The target is bacterial aspartate 1-decarboxylase.

Target sequence: MLRKVLRSKIHRATITQCDLHYVGSITIDADLLHEVDIRPNETVWIYDIDNGARLETYVIRGKAGSGIIGINGAAARLVEKGHQVIIASYGLINDVAADLDNHVAKVVICDAENKVEQRLTYDSLIDVAEDAAV

Starting minibinder sequence: GQLERRLAQLLRDHQASLAMAAALLASQLADVDDREQRDIDANGGGHRPEIEAKAEAERQNIRDRYALKVRIHNERYEQAVPNAYEDHARNN

Backbone model:
């Protein structure tokens, strides 16, 4: 049996463009994709911090170092340029204690230019929430 | 029998958990090495003492977390073996 778990998260990224007429996707700076090991065509959830919208789409690689976070297609009606978002990738792992306890999610927190401000891991075995504000 | 199979599974799970923790340690240390080198290159060798100090602090944090994980896996295994014997005795 498989269990769905958080695999990677890009936290507090700023939407830099919305393109209603492009194919439904999210364009993400390749440097950010590298940092959290998300590949093009993978599915991600996008949570808009400013308005609460939630949507699922697939990833297109953006120019490395550009800071691009582009919401494309019909999803562009749910969000706005300048909104902060959480981009979450989920994976499937075996439903056994060894795999569950040894799972680690990769997390980056973005600065205002969509560069990495902080790198974290969420370790299923040892991490405990002390400041659950985010 | 059933007890022997359970004990063998506990050992395999314990060994797998330790191996996964060690593999993660190696991967995380390699990531720090790569970032350290990129930071040095991006600054033309400038700020090297600060870059190296940051990388070493990251390595120490990674090693400390690894040690904690090993301790937890060992403690869980050490508790699970007596529980397997007790459960067997209760069912027989």
């Amino acid at each position: 049996m498989l269990r769905k778990v958080l695999r990677s998260k890009i936290h507090r990224a700023t939407i830099t463009q919305c393109d209603l007429h492009y194919v439904g996707s999210i364009t993400i700076d390749a440097d950010l994709l590298h940092e959290v090991d998300i590949r093009p065509n993978e599915t991600v959830w996008i949570y808009d911090i400013d308005n609460g919208a939630r949507l699922e789409t697939y990833v297109i690689r953006g120019k490395a170092g550009s800071g691009i976070i582009g919401i494309n297609g019909a999803a562009a009606r749910l969000v706005e340029k300048g909104h902060q978002v959480i981009i979450a990738s989920y994976g499937l792992i075996n439903d056994v204690a060894a795999d569950l306890d040894n799972h680690v999610a990769k997390v980056v927190i973005c600065d205002a230019e969509n560069k990495v401000e902080q790198r974290l891991t969420y370790d299923s075995l040892i991490d405990v929430a002390e400041d659950a504000a985010v | 029998g059933q007890l022997e199979r359970r004990l063998a599974q506990l050992l395999r799970d314990h060994q797998a958990s330790l191996a996964m923790a060690a593999a993660l340690l190696a991967s995380q240390l390699a990531d720090v090495d790569d970032r350290e080198q990129r930071d040095i290159d991006a600054n033309g060798g400038g700020h090297r003492p600060e870059i190296e100090a940051k990388a070493e602090a990251e390595r120490q944090n990674i090693r400390d977390r690894y040690a904690l994980k090993v301790r937890i896996h060992n403690e869980r295994y050490e508790q699970a073996v007596p529980n397997a014997y007790e459960d067997h005795a209760r069912n027989n």

All structures and binding outcomes here are computer predictions, not measurements.

How does binding shift, if at all, with the M20G mutant of the starting binder?

Prediction: It shifts upward. Met20, in the binder's first helix, rests against target Asn102, which glycine hardly reaches. Binder Ser17 gains a backbone hydrogen bond to Asn102, while binder Arg65 loses its hydrogen bond to target Thr121. Removing the side chain may let the helix settle closer. M20G becomes the incumbent, the best design so far and the base for further mutations.

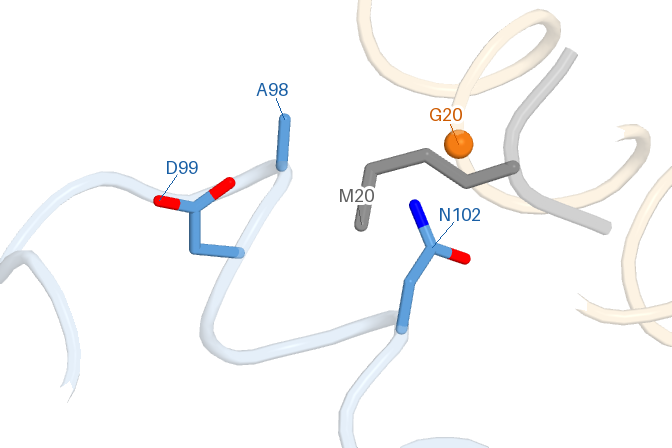
M20G beside target Ala98, Asp99 and Asn102, with the old side chain gray, the new residue orange and target residues blue. Each close-up shows one of several predicted models, with close polar atoms joined by dashes; some don't hold up in repeat predictions, and the text doesn't count them.

Is S17W a gain or a loss for binding?

Prediction: Seemingly a loss. In the first helix, tryptophan keeps serine's backbone hydrogen bond to target Asn102, adds another bond to it, and lies against target Ala98, Asp101 and Asn102. Polar contacts also form elsewhere, but binder His73 stops packing against target Leu125. The bulky ring may disturb the neighboring fit, and the incumbent keeps Ser17.

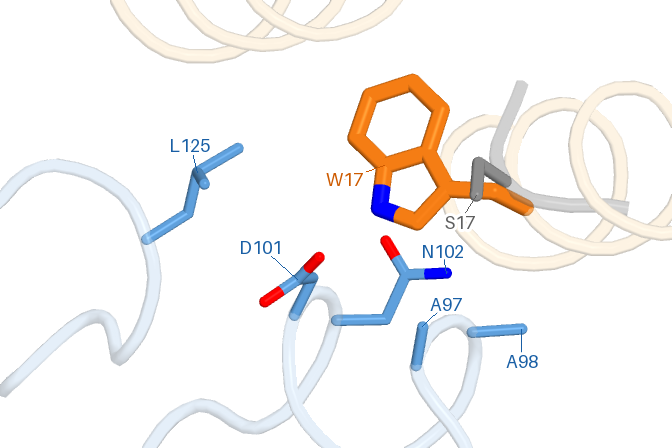
S17W with target Ala98, Asp101, Asn102 and Leu125.

Does K69M improve recognition of the target?

Prediction: No, recognition worsens sharply. Lys69, in the binder's second helix, forms a salt bridge with target Asp123 and packs against it, Leu125 and Ile126. With methionine, the binder cannot be placed reliably. Methionine is similarly long but uncharged, suggesting that lysine's charged tip matters. Lys69 stays.

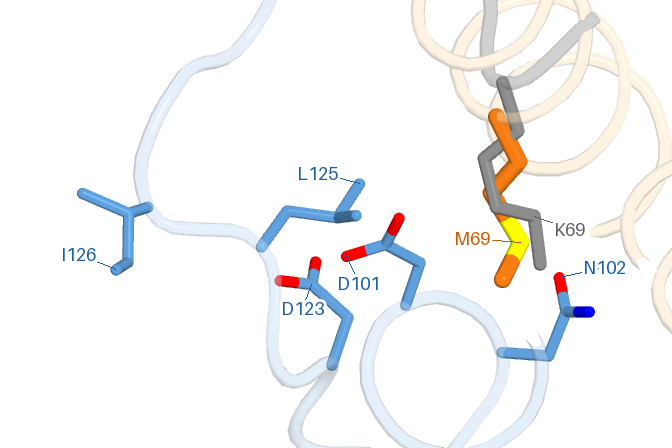
K69M with target Asp101, Asp123, Leu125 and Ile126.

Which way, if either, does R65M move binding?

Prediction: It hardly moves. Arg65, in the binder's second helix, lies against target Ile126 and pairs with target Asp127. Methionine keeps only the packing, and binder His73 loses its packing against target Leu125. The salt bridge appears dispensable, and the incumbent is unchanged.

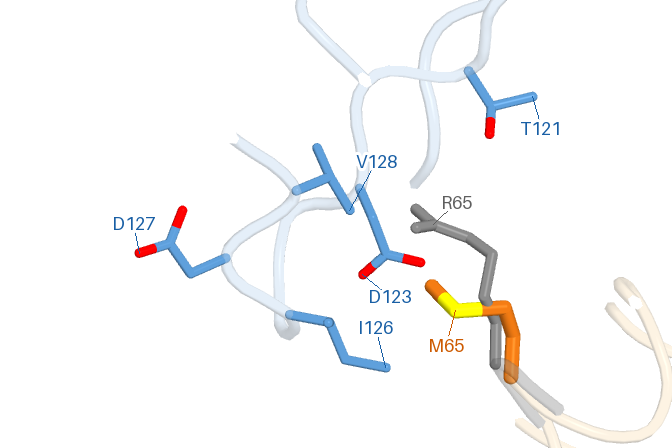
R65M with target Thr121, Asp123, Ile126 and Asp127.

Does the R65K mutant gain or lose binding?

Prediction: Seemingly neither; a wash. Lysine preserves the positive charge and the contact with target Ile126, yet also loses the bridge to target Asp127. The hydrocarbon stem may be the useful part of this side chain. The incumbent keeps Arg65.

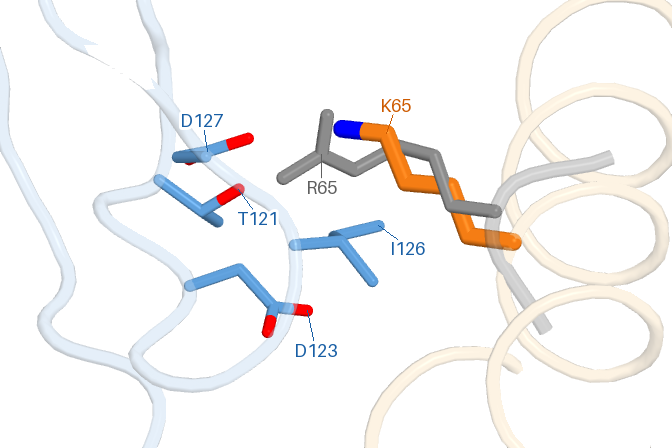
R65K with target Thr121, Asp123, Ile126 and Asp127.

Does D34S confer better recognition of the target?

Prediction: No; recognition is essentially unaffected. Asp34, in the binder's first helix, hydrogen-bonds to target His34, whereas serine finds no lasting partner. A new salt bridge between binder Arg38 and target Glu35 may compensate, or the original bond may be worth little. The mutation is not kept.

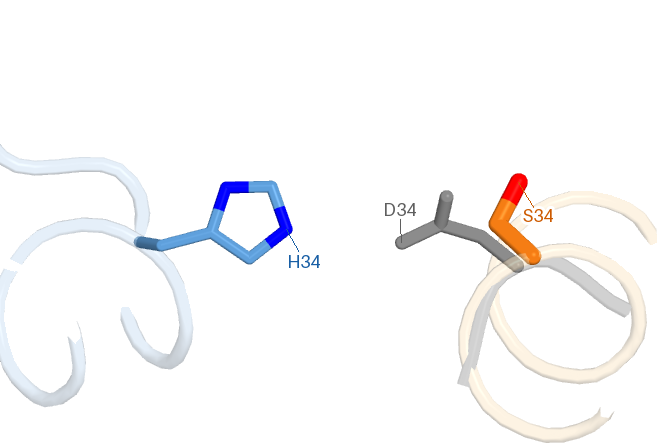
D34S with target His34.

How does binding respond to L68I?

Prediction: It stays about level. Leu68, in the binder's second helix, leans on Ile126 in a target loop. Isoleucine, which branches nearer the backbone, only grazes it. Close packing at this spot seems to contribute little, and the incumbent stands.

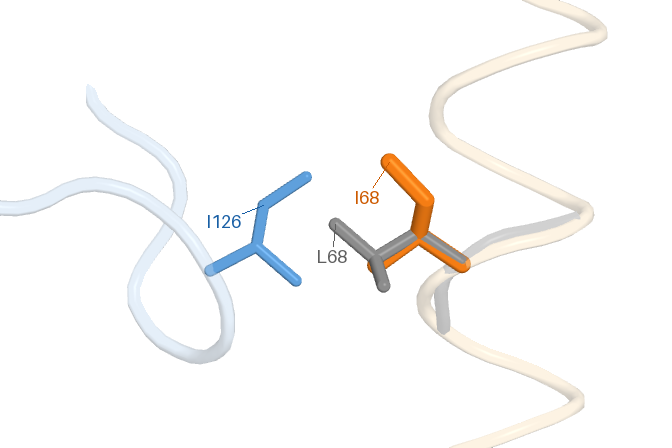
L68I with target Ile126.

Would you call D34G a gain or a loss?

Prediction: Apparently neither. Glycine gives up binder Asp34's hydrogen bond to target His34, this time with no new contact elsewhere. That supports the idea that the bond adds little, as is common where water competes for polar groups. Asp34 remains.

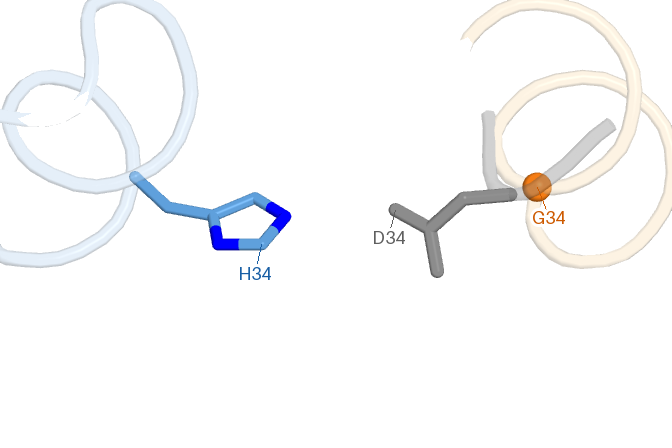
D34G with target His34.

Does the R35W mutant recognize the target better?

Prediction: Yes, recognition improves. Arg35, in the binder's first helix, presses against target Arg119, bringing two positive charges together. Tryptophan keeps the packing, probably relieving repulsion while offering an aromatic face that suits a cation. Binder Arg38, Asp39 and Arg65 gain salt bridges to target Glu35, Arg119 and Asp123, respectively, although binder His73 eases off target Leu125. M20G/R35W becomes the incumbent.

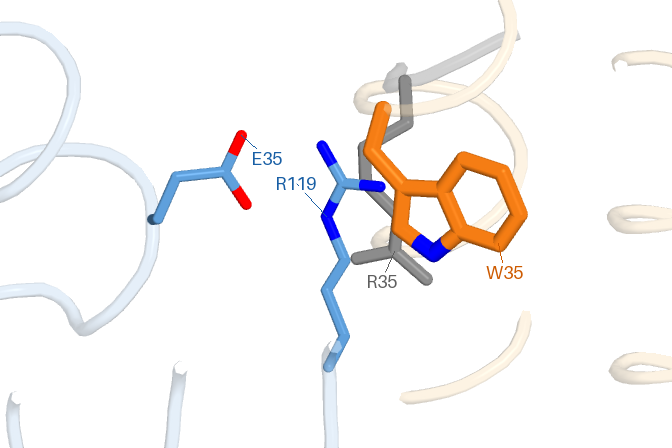
R35W with target Glu35 and Arg119.

What shift in binding, if any, comes with I72Y?

Prediction: None of note. Ile72, in the binder's second helix, sits against target Leu125, and tyrosine does the same. Its ring and hydroxyl find no additional partner, which may explain the tie. The incumbent keeps Ile72.

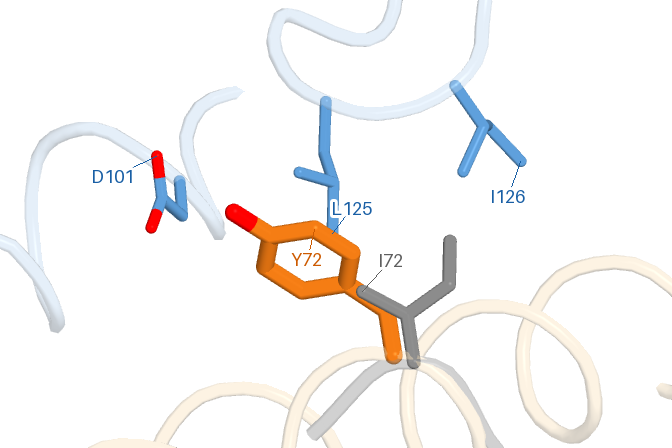
I72Y with target Asp101, Leu125 and Ile126.

Does R65Q count as a gain or a loss for binding?

Prediction: It looks like a wash. Binder Arg65 now bridges to both Asp123 and Asp127 of the target. Glutamine loses both bridges but, like methionine and lysine, still lies against target Ile126. Elsewhere, binder Arg38 gains a hydrogen bond to target His34, and binder Asp39 nears the like charge of target Glu35. The incumbent holds.

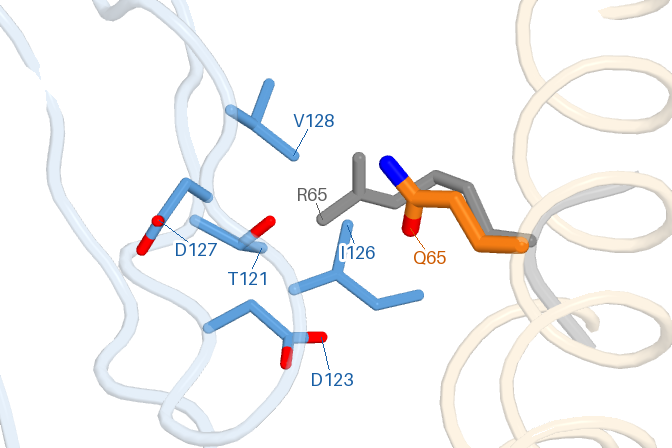
R65Q with target Asp123, Ile126 and Asp127.

Is the target better recognized with H73Y?

Prediction: Yes, recognition improves. In the incumbent's second helix, His73 only brushes target Asp101, Asn102 and Leu125. Tyrosine packs against all three and hydrogen-bonds to Asn102, although binder Lys69 loses its packing against target Ile126. The longer side chain plausibly fills the space between the target's helix and loop. M20G/R35W/H73Y becomes the incumbent.

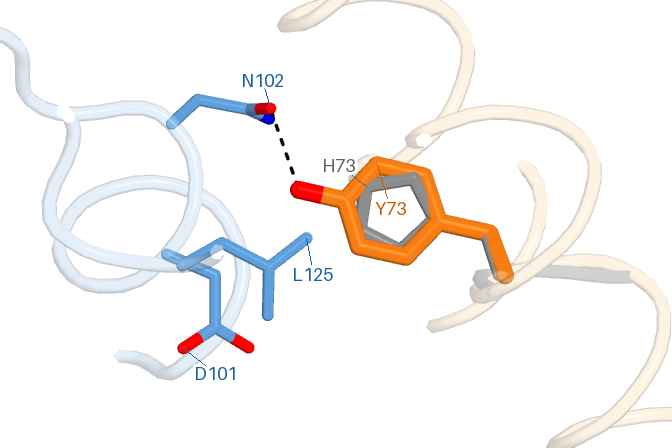
H73Y with target Asp101, Asn102 and Leu125.

How does binding shift, if at all, with K69E?

Prediction: It shifts steeply downward. Binder Lys69 now hydrogen-bonds to the backbone of target Asp101, pairs with target Asp123 and rests on target Leu125. Glutamate yields no dependable bound arrangement. It cannot donate that hydrogen bond, and the aspartates probably repel it. The mutation is dropped.

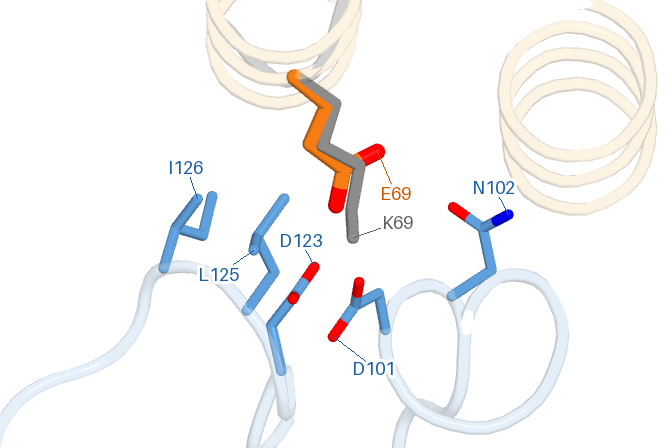
K69E laid onto the incumbent's pose, with target Asp101, Asp123 and Leu125.

Is the K69T mutant a gain or a loss?

Prediction: Seemingly a large loss. Threonine holds none of lysine's contacts with target Asp101, Asp123 and Leu125, and binder Arg65 loses its bridge to target Asp127. Taken with methionine and glutamate, this suggests that the position needs a positive charge on a long side chain. The incumbent retains Lys69.

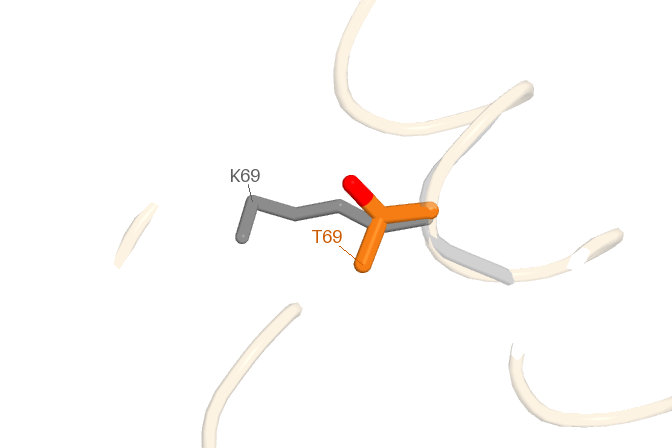
K69T with the old binder laid onto the new pose, where no target residue is near enough to draw.

Does K54R confer improved recognition?

Prediction: No; recognition is much the same. Lys54, in the binder's second helix, sits near the like charge of target Arg119, while arginine makes no persistent target contact. Any repulsion relieved is presumably weak, and the mutation is not carried forward.

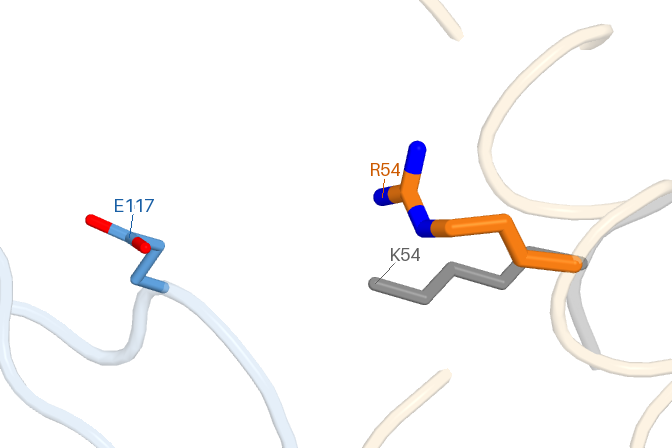
K54R with target Glu117.

Which way, if either, does binding go with W35H?

Prediction: It goes down. Like binder Trp35, histidine lies against target Arg119. It also adds a hydrogen bond to target Glu35, and binder Lys69 regains its packing against target Ile126. These contacts do not explain the decline, though the smaller ring may cover the arginine less well. Trp35 stays.

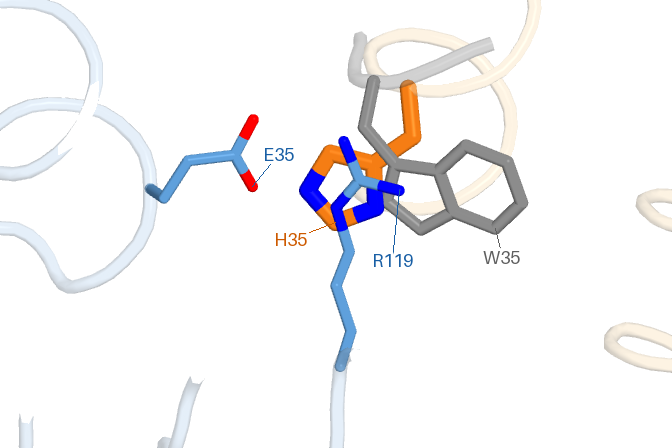
W35H with target Glu35 and Arg119.

The best design overall is M20G/R35W/H73Y, which has a confidently modelled interface and is predicted to bind far better than the starting binder.

Final sequence: GQLERRLAQLLRDHQASLAGAAALLASQLADVDDWEQRDIDANGGGHRPEIEAKAEAERQNIRDRYALKVRIYNERYEQAVPNAYEDHARNN

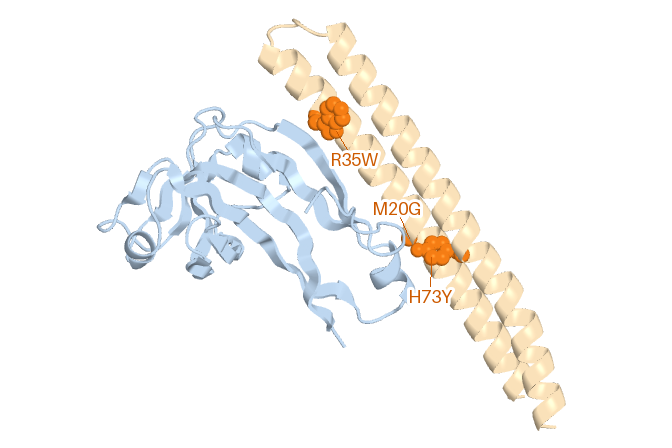
The whole final complex, with the target pale blue, the binder pale orange and the M20G/R35W/H73Y mutations as orange spheres.

For this target, the predictions favor a binder anchored by Lys69, which reaches target Asp123, Leu125 and the backbone of Asp101. They also favor two aromatic binder residues: Tyr73, spanning target Asp101, Asn102 and Leu125, and Trp35, lying against target Arg119. Opposite target Asn102, small residues fare better at binder positions 17 and 20, with serine ahead of tryptophan and glycine ahead of methionine.

Other binder positions look more permissive. Position 65 accepts long side chains, charged or neutral, that touch target Ile126, and position 72 accepts isoleucine or tyrosine against target Leu125. The mutations tried at binder positions 34, 54 and 68 make little computed difference. The predictions argue against replacing Lys69, adding bulk at position 17, or facing target Arg119 with arginine or histidine at position 35.